A binder for this site had to cover exposed hydrophobic side chains while accommodating the acidic and basic ones around them, a mix of greasy and charged surface spread over helices, strands and loops. The target was the energy-coupling factor transporter ATP-binding protein EcfA 1 from Actinomycetes, and the binder was an 84-residue miniprotein. All structures and binding effects here, however believable, were computed rather than measured.

Target sequence: MAVEPAAQSTLAARGVCVGYEDGQVLNGVDLEVTSGQPPIGLIGPSGVGKTTLIDVLHGLLRPSAGTAIFNGQQVAKLRFSEAKVFTAGARFMSQDSMTILDPRETVHDRLKAAAKEARKGGRPHTIDPETMLAGVGLAGGCLARTMRTLSGGEQQRVALATALATRPAVLVLDEPLSAVDPAGREAIAGTLRQMIDDLGIGTLIASQDLALIGALCPDVAFMAEGRIVARGSLTEVLAADHPDIRDMADNARAATEFRL

Starting binder: MKYRFYGLDGREIRELLKALRKQLGISEFDATRLARIILHNDVSIDEVIEAYRIRRERRRRGGDDDDILDDEDDFLAFIRRRRR

The two are predicted to dock like this:
């Protein structure tokens, strides 16, 4: 039975190459994040180029070949009004997202600022602050706290809440929840996945935490040598015949056995 | 020399964003918008910072909370006129 589809948003890397003085970092990367589709996990060795790919998708790094595209438009060539729509429609979270410049800034202030920014970019329907904090495992009483009083893990949860509350079409997360302990990550992974699914947010998650990726991402891309060398479920990817994949799979098994 | 998109690597772009956020006390969202202006136009970071500060001060005195960057062409024209 066919239902008239809702408008979809797509953020994609098409044939992306990036080279620096020290050599090639990305060597023809194709990756597409689409609203309404399940989250995609991006894994691979530390320093392989995951953050570089994210910077290209963000329009902050111009590739030497290929392009990043948001809804059919080249991200690097967006005019200012189009960039405002892009910046509101595709939200990016990194370690820099927790920066605190005003020591008196409350959690509520940060959420209100994000809502104002989203409205300016044509996204006026934000989720109420208490609902968003609950979605990332924080009590509503945290709204009145200043950002400086939060732990690193709490600050990361607020950064996630800030990005999600604006109901972006696409969400790109670079090492989310890295300051949250493994039990805490596990506790919120299910609710986070449900929110992403319910809101129809196309999501890309770059992480070294394979347990988190397994919990959140039914679709996984493994990056090695600046390329995506395996794609599929986490189980399928970790079984692929590649030295870097074997190294990661071996390290994951060793870490799991140690905990047991 | 003016910033060029090919002239910045990922670390330089993060430093640009960090500098904009720190010097202007603005959100990551607004810093990203300003960084795009610098990366796509022949304007310097110092020109952009100064122009933003002047326009923000004028709006504060007028009681106007409107987005300083709503009109990119006007913002760029303002920067370019100040180049003497």
């Amino acid at each position: 039975m066919a239902v008239e589809p809702a408008a979809q948003s797509t953020l994609a890397a098409r044939g992306v190459c990036v080279g620096y003085e020290d050599g090639q970092v990305l060597n023809g990367v194709d990756l597409e994040v689409t609203s309404g589709q399940p989250p995609i996990g991006l894994i691979g060795p530390s320093g392989v180029g995951k953050t570089t790919l994210i910077d290209v998708l963000h329009g902050l790094l111009r590739p030497s070949a290929g392009t990043a595209i948001f809804n059919g438009q080249q991200v690097a060539k967006l005019r200012f009004s189009e960039a405002k729509v892009f910046t509101a429609g595709a939200r990016f979270m990194s370690q820099d997202s927790m920066t605190i410049l005003d020591p008196r800034e409350t959690v509520h202030d940060r959420l209100k600022a994000a809502a104002k920014e989203a409205r300016k970019g044509g996204r006026p329907h934000t989720i109420d602050p208490e609902t968003m904090l609950a979605g990332v495992g924080l009590a509503g009483g945290c709204l009145a706290r200043t950002m400086r009083t939060l732990s690193g893990g709490e600050q990361q949860r607020v950064a996630l809440a800030t990005a999600l509350a604006t109901r972006p079409a696409v969400l790109v997360l670079d090492e989310p929840l890295s300051a949250v302990d493994p039990a805490g990550r596990e506790a919120i992974a299910g609710t986070l996945r449900q929110m992403i699914d319910d809101l129809g947010i196309g999501t890309l998650i770059a992480s070294q935490d394979l347990a988190l990726i397994g919990a959140l991402c039914p679709d996984v891309a493994f990056m090695a040598e600046g390329r995506i060398v395996a794609r599929g479920s986490l189980t399928e990817v970790l079984a692929a015949d590649h030295p870097d994949i074997r190294d990661m799979a071996d390290n994951a098994r060793a870490a799991t056995e140690f905990r047991l | 020399m003016k910033y060029r998109f090919y002239g910045l690597d990922g670390r330089e772009i993060r430093e640009l964003l960090k500098a904009l956020r720190k010097q202007l006390g603005i959100s990551e969202f607004d810093a990203t918008r300003l960084a795009r202006i610098i990366l796509h136009n022949d304007v310097s970071i110092d020109e952009v910072i100064e122009a933003y500060r002047i326009r923000r001060e004028r709006r504060r005195r007028g009681g106007d909370d409107d987005d300083i960057l709503d009109d990119e062409d006007d913002f760029l024209a303002f920067i370019r006129r100040r180049r003497r």

The first trial, p.Leu8Ser, changed a binder loop residue that grazed the target's Leu61. The design ranked about level with the start, which remained the current lead. Ser8 only brushed target Tyr20, so neither side chain seemed to contribute much.

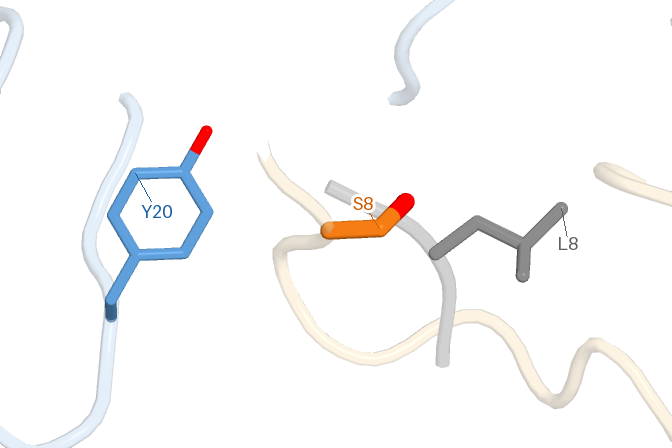
The mutation p.Leu8Ser near target Tyr20, with the old side chain gray, the new one orange and target residues blue. Throughout, dashed lines are the polar contacts of just the one model drawn; a bond that most other predictions lack is treated as absent in the text.

In the binder's second helix, p.Arg33Leu replaced an arginine that lay against target Phe80 and Lys84, close to the lysine's positive charge. The predicted effect was strongly positive, and this became the current lead. Leu33 packed against target Ala83 and Lys84, while the backbone of binder Leu69 gained a hydrogen bond to Lys84. Leucine probably removed the charge repulsion while still covering the lysine's hydrocarbon stem.

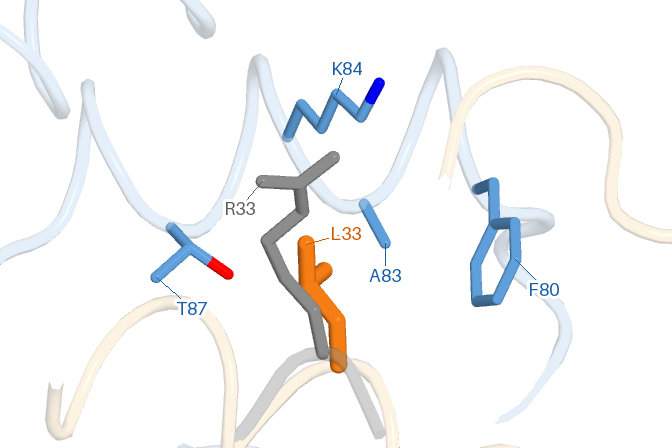
The mutation p.Arg33Leu with target Phe80, Ala83, Lys84 and Thr87.

Next, p.Asp70Asn neutralized a loop residue in faint contact with target Phe80 and Lys84. Predicted affinity was essentially unchanged, and Asp70 stayed. Asparagine made the same marginal contacts, suggesting that this charge mattered little.

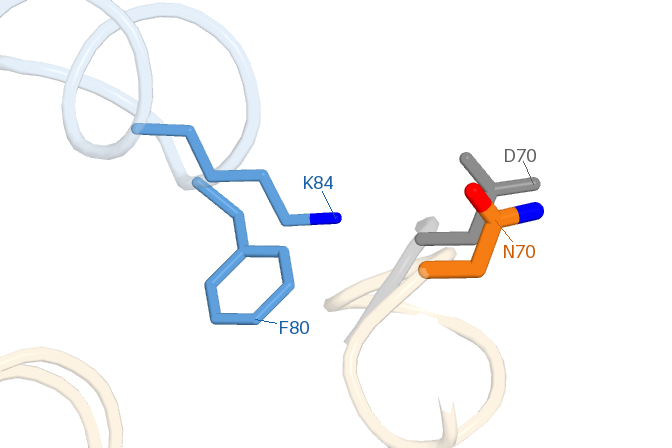
The mutation p.Asp70Asn beside target Phe80 and Lys84.

Glu72, in the binder's fourth helix, rested on target Arg79 and Phe80 and hydrogen-bonded to the Phe80 backbone. With p.Glu72Leu, the design ranked about the same and was set aside. Leucine lost the hydrogen bond but still lay against Phe80, perhaps trading polar contact for hydrophobic contact evenly.

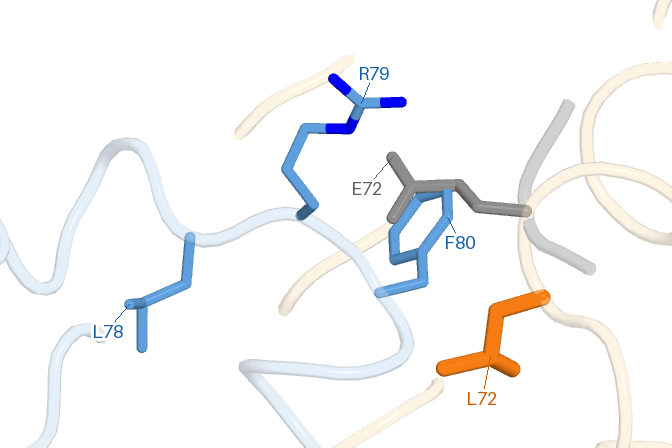
The mutation p.Glu72Leu with target Leu78, Arg79 and Phe80.

The mutation p.Phe29Tyr added a hydroxyl to a second-helix ring that sat on target Thr87, Ala88, Glu117 and Lys120. The modelled interface held steady, and Phe29 was retained. Tyrosine kept most of that packing and hydrogen-bonded to the target's Lys84 backbone, while binder Leu69 lost its bond to Lys84. The gain and loss may have cancelled.

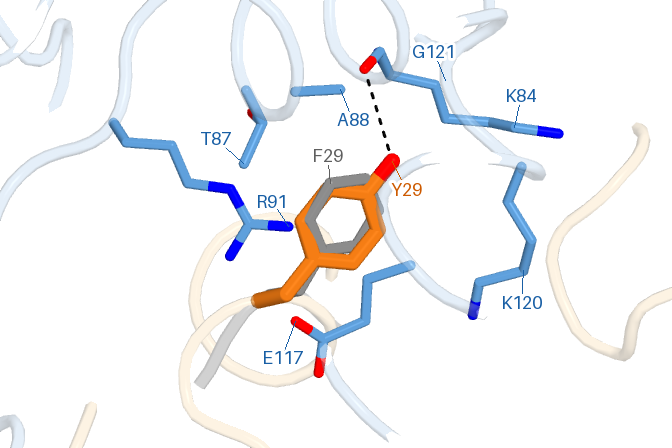
The mutation p.Phe29Tyr among target residues including Lys84, Thr87, Ala88 and Glu117.

In the first helix, p.Gly10Ser gave a side chain to a position that scarcely reached target Tyr20 and Asp55. The design ranked higher and became the current lead. Ser10 hydrogen-bonded to Asp55. A small hydroxyl is a natural partner for a carboxylate, which likely explained the gain.

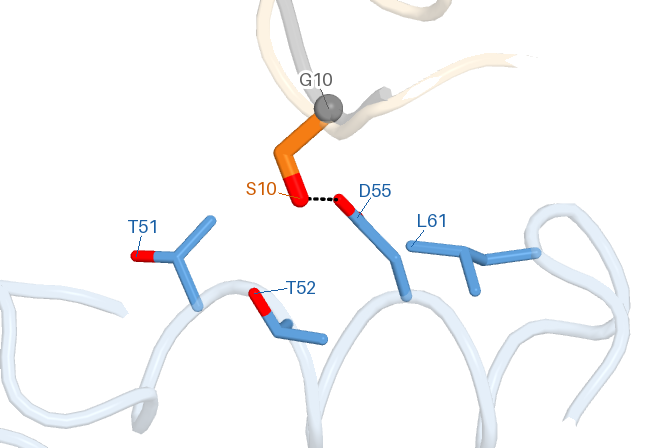
The mutation p.Gly10Ser with target Thr51, Thr52, Asp55 and Leu61.

Binder Leu39, in the second helix, leaned on target Leu60 until p.Leu39Trp enlarged it. The modelled interface deteriorated, so leucine stayed. Tryptophan reached target Leu60, Leu61 and Arg62, and binder Arg36 shifted a hydrogen bond from the target's Leu78 backbone to that of His58. The bulky ring may have disturbed the local fit, though the contacts alone did not explain the decline.

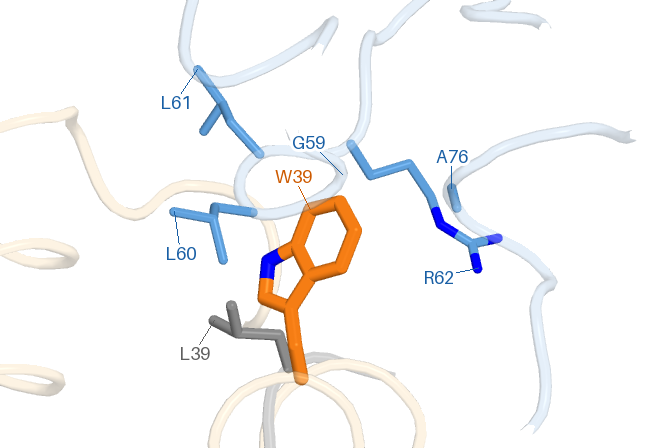
The mutation p.Leu39Trp with target Gly59, Leu60, Leu61, Arg62 and Ala76.

A charge reversal, p.Lys22Glu, altered a first-helix residue that just skimmed target Leu101. The predicted effect was neutral, leaving the current lead in place. Glutamate skimmed Leu101 too, and the position was presumably too peripheral for its charge to matter.

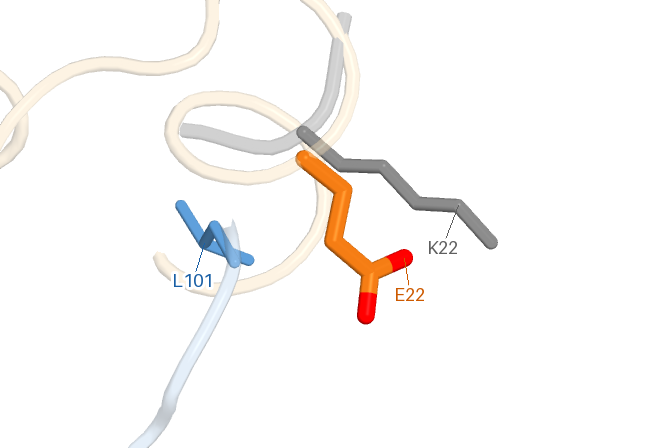
The mutation p.Lys22Glu near target Leu101.

In the same helix, p.Ile13Asn put an amide in place of a branched hydrocarbon nestled against target Leu60 and Leu61. Predicted affinity was much lower, and the mutation was dropped. Asn13 made only glancing contact with target Asp55 and Leu60. The polar side chain probably left the leucine patch poorly covered, and a new salt bridge from binder Arg14 to target Asp174 did not compensate.

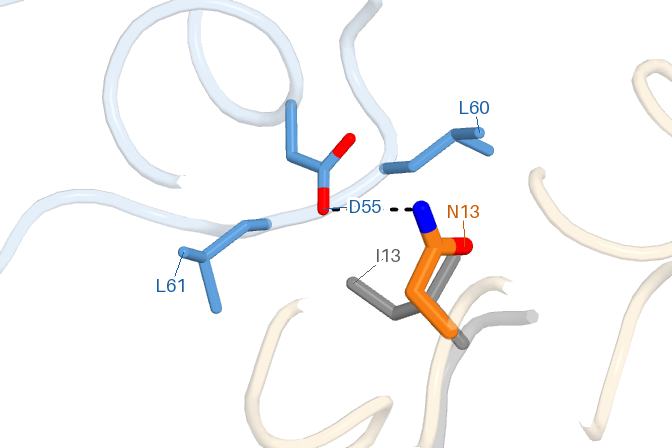
The mutation p.Ile13Asn with target Asp55, Leu60 and Leu61.

The loop mutation p.Tyr6Glu removed a ring that lay on target Tyr20. The ranking hardly moved, and Tyr6 was kept. Glu6 barely reached target Gly19, implying that the aromatic contact had been dispensable.

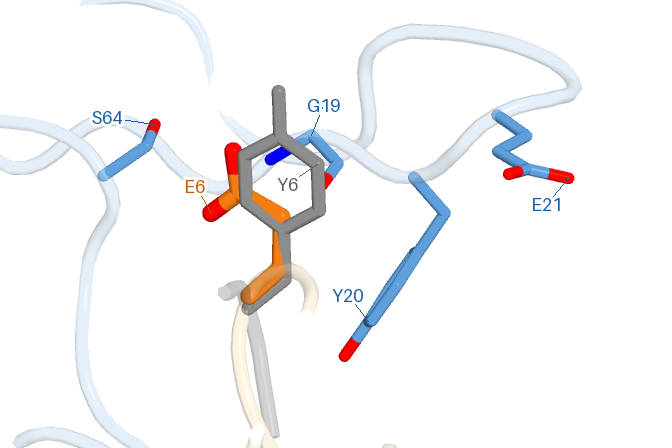
The mutation p.Tyr6Glu with target Gly19, Tyr20, Glu21 and Ser64.

Another trial, p.Glu72Met, revisited the glutamate that packed against target Phe80 and bonded to its backbone. Predicted affinity stayed similar, and the current lead stood. Methionine kept the packing without the bond, as leucine had, so several side chains apparently served equally well.

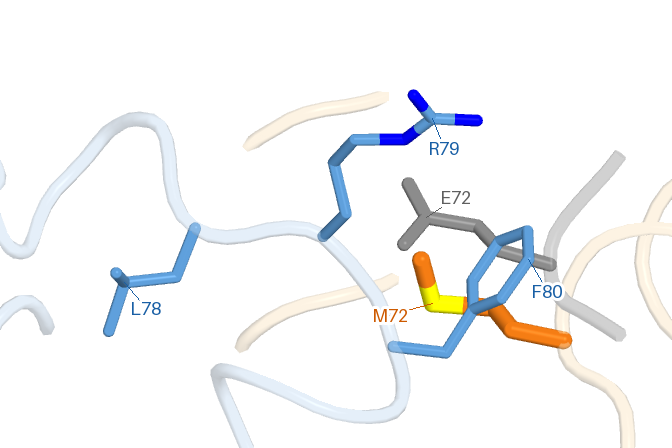
The mutation p.Glu72Met with target Leu78, Arg79 and Phe80.

The combination p.Arg14Gln/p.Asp30Thr/p.Leu69Met/p.Glu72Leu came next. Binder Arg14 had formed salt bridges with target Asp55 and Asp96, and Asp30 with target Lys120. Leu69 and Glu72 both lay on Phe80, hydrogen-bonding to Lys84 and the Phe80 backbone respectively. The net predicted effect was negligible, and none was carried forward. Gln14 barely met Asp96, Thr30 had no lasting contact, and Met69 and Leu72 packed on Lys84 and Phe80 respectively. These exposed salt bridges may have been worth little, although opposing effects could have hidden one another.

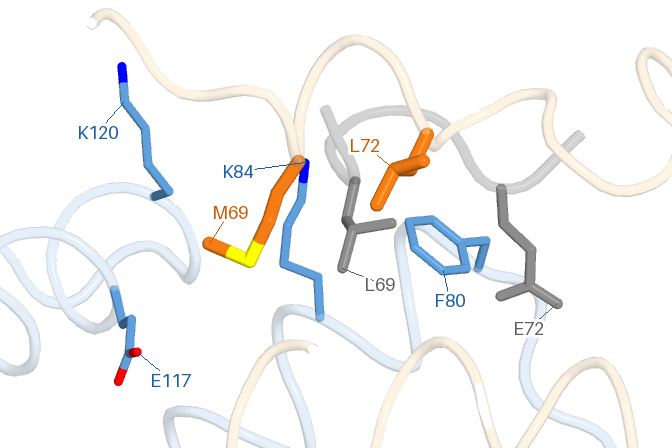
The mutations p.Leu69Met and p.Glu72Leu near target Phe80, Lys84, Glu117 and Lys120, with the old binder laid onto the new pose.

In p.Leu8Ser/p.Asp9Thr/p.Glu28Asp/p.Asp73Glu, binder Leu8 had brushed target Tyr20 and Leu61, Asp9 had rested on Tyr20, Glu28 had grazed Ser97, and Asp73 had formed a salt bridge with Arg79. The modelled interface improved, and all four entered the current lead. The Ser8 backbone hydrogen-bonded to Tyr20, Thr9 still lay on that ring, Asp28 settled against Ser97, and Glu73 made no steady contact. Elsewhere, binder Leu17 and Thr32 gained packing on target Leu60 and Thr87 respectively, and Arg14 paired with Asp174. The binder may have seated more snugly, but no single mutation could be credited, and p.Leu8Ser alone had been neutral earlier.

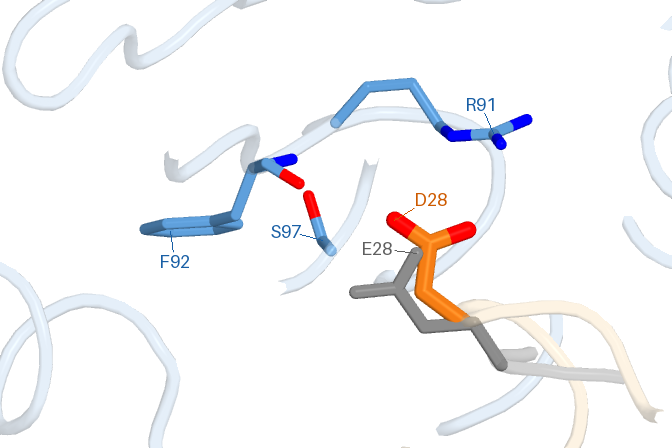
The mutation p.Glu28Asp with target Arg91, Phe92 and Ser97.

The mutation p.Ile26Val shortened a binder loop residue with no persistent target contact. The design ranked neither higher nor lower, and Ile26 remained. Valine also stayed clear of the target, which probably explained the indifference.

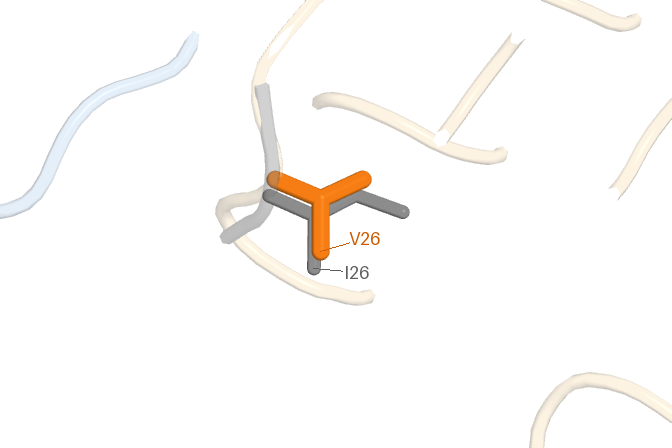
The mutation p.Ile26Val, with no target residue close enough to be drawn.

The best design overall carried p.Leu8Ser/p.Asp9Thr/p.Gly10Ser/p.Glu28Asp/p.Arg33Leu/p.Asp73Glu. It ranked far higher than the start, with a confidently predicted interface.

Final binder: MKYRFYGSTSREIRELLKALRKQLGISDFDATLLARIILHNDVSIDEVIEAYRIRRERRRRGGDDDDILDDEEDFLAFIRRRRR

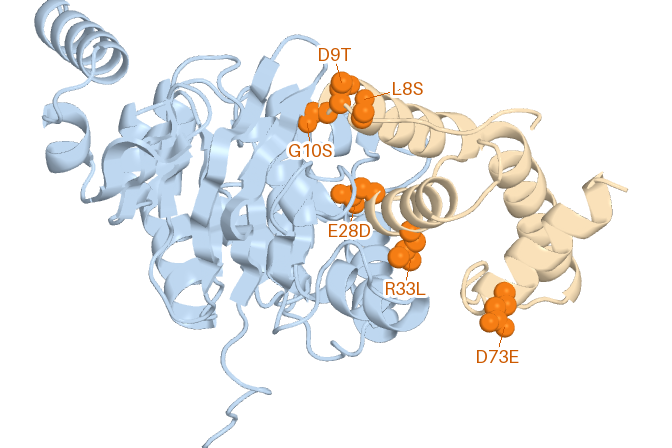
The whole final complex, with the target pale blue, the binder pale orange and side chains that differ from the start as orange spheres.

For this target, the predictions favored hydrophobic cover in two places. The target's Leu60 and Leu61 patch was served by binder Ile13, with Leu17 and Leu39 alongside. The surface around target Phe80, Ala83 and Lys84 suited an uncharged aliphatic residue at binder position 33, while either phenylalanine or tyrosine at 29 covered target Thr87 and Ala88. A small hydrogen-bond donor at binder position 10 suited target Asp55. Ser8, Thr9, Asp28 and Glu73 were favored only as a set, and binder positions 6, 22, 26, 70 and 72 tolerated the substitutions tried. The predictions argued against a polar amide at 13, a bulky ring at 39, and a positive charge at 33 beside the target's Lys84.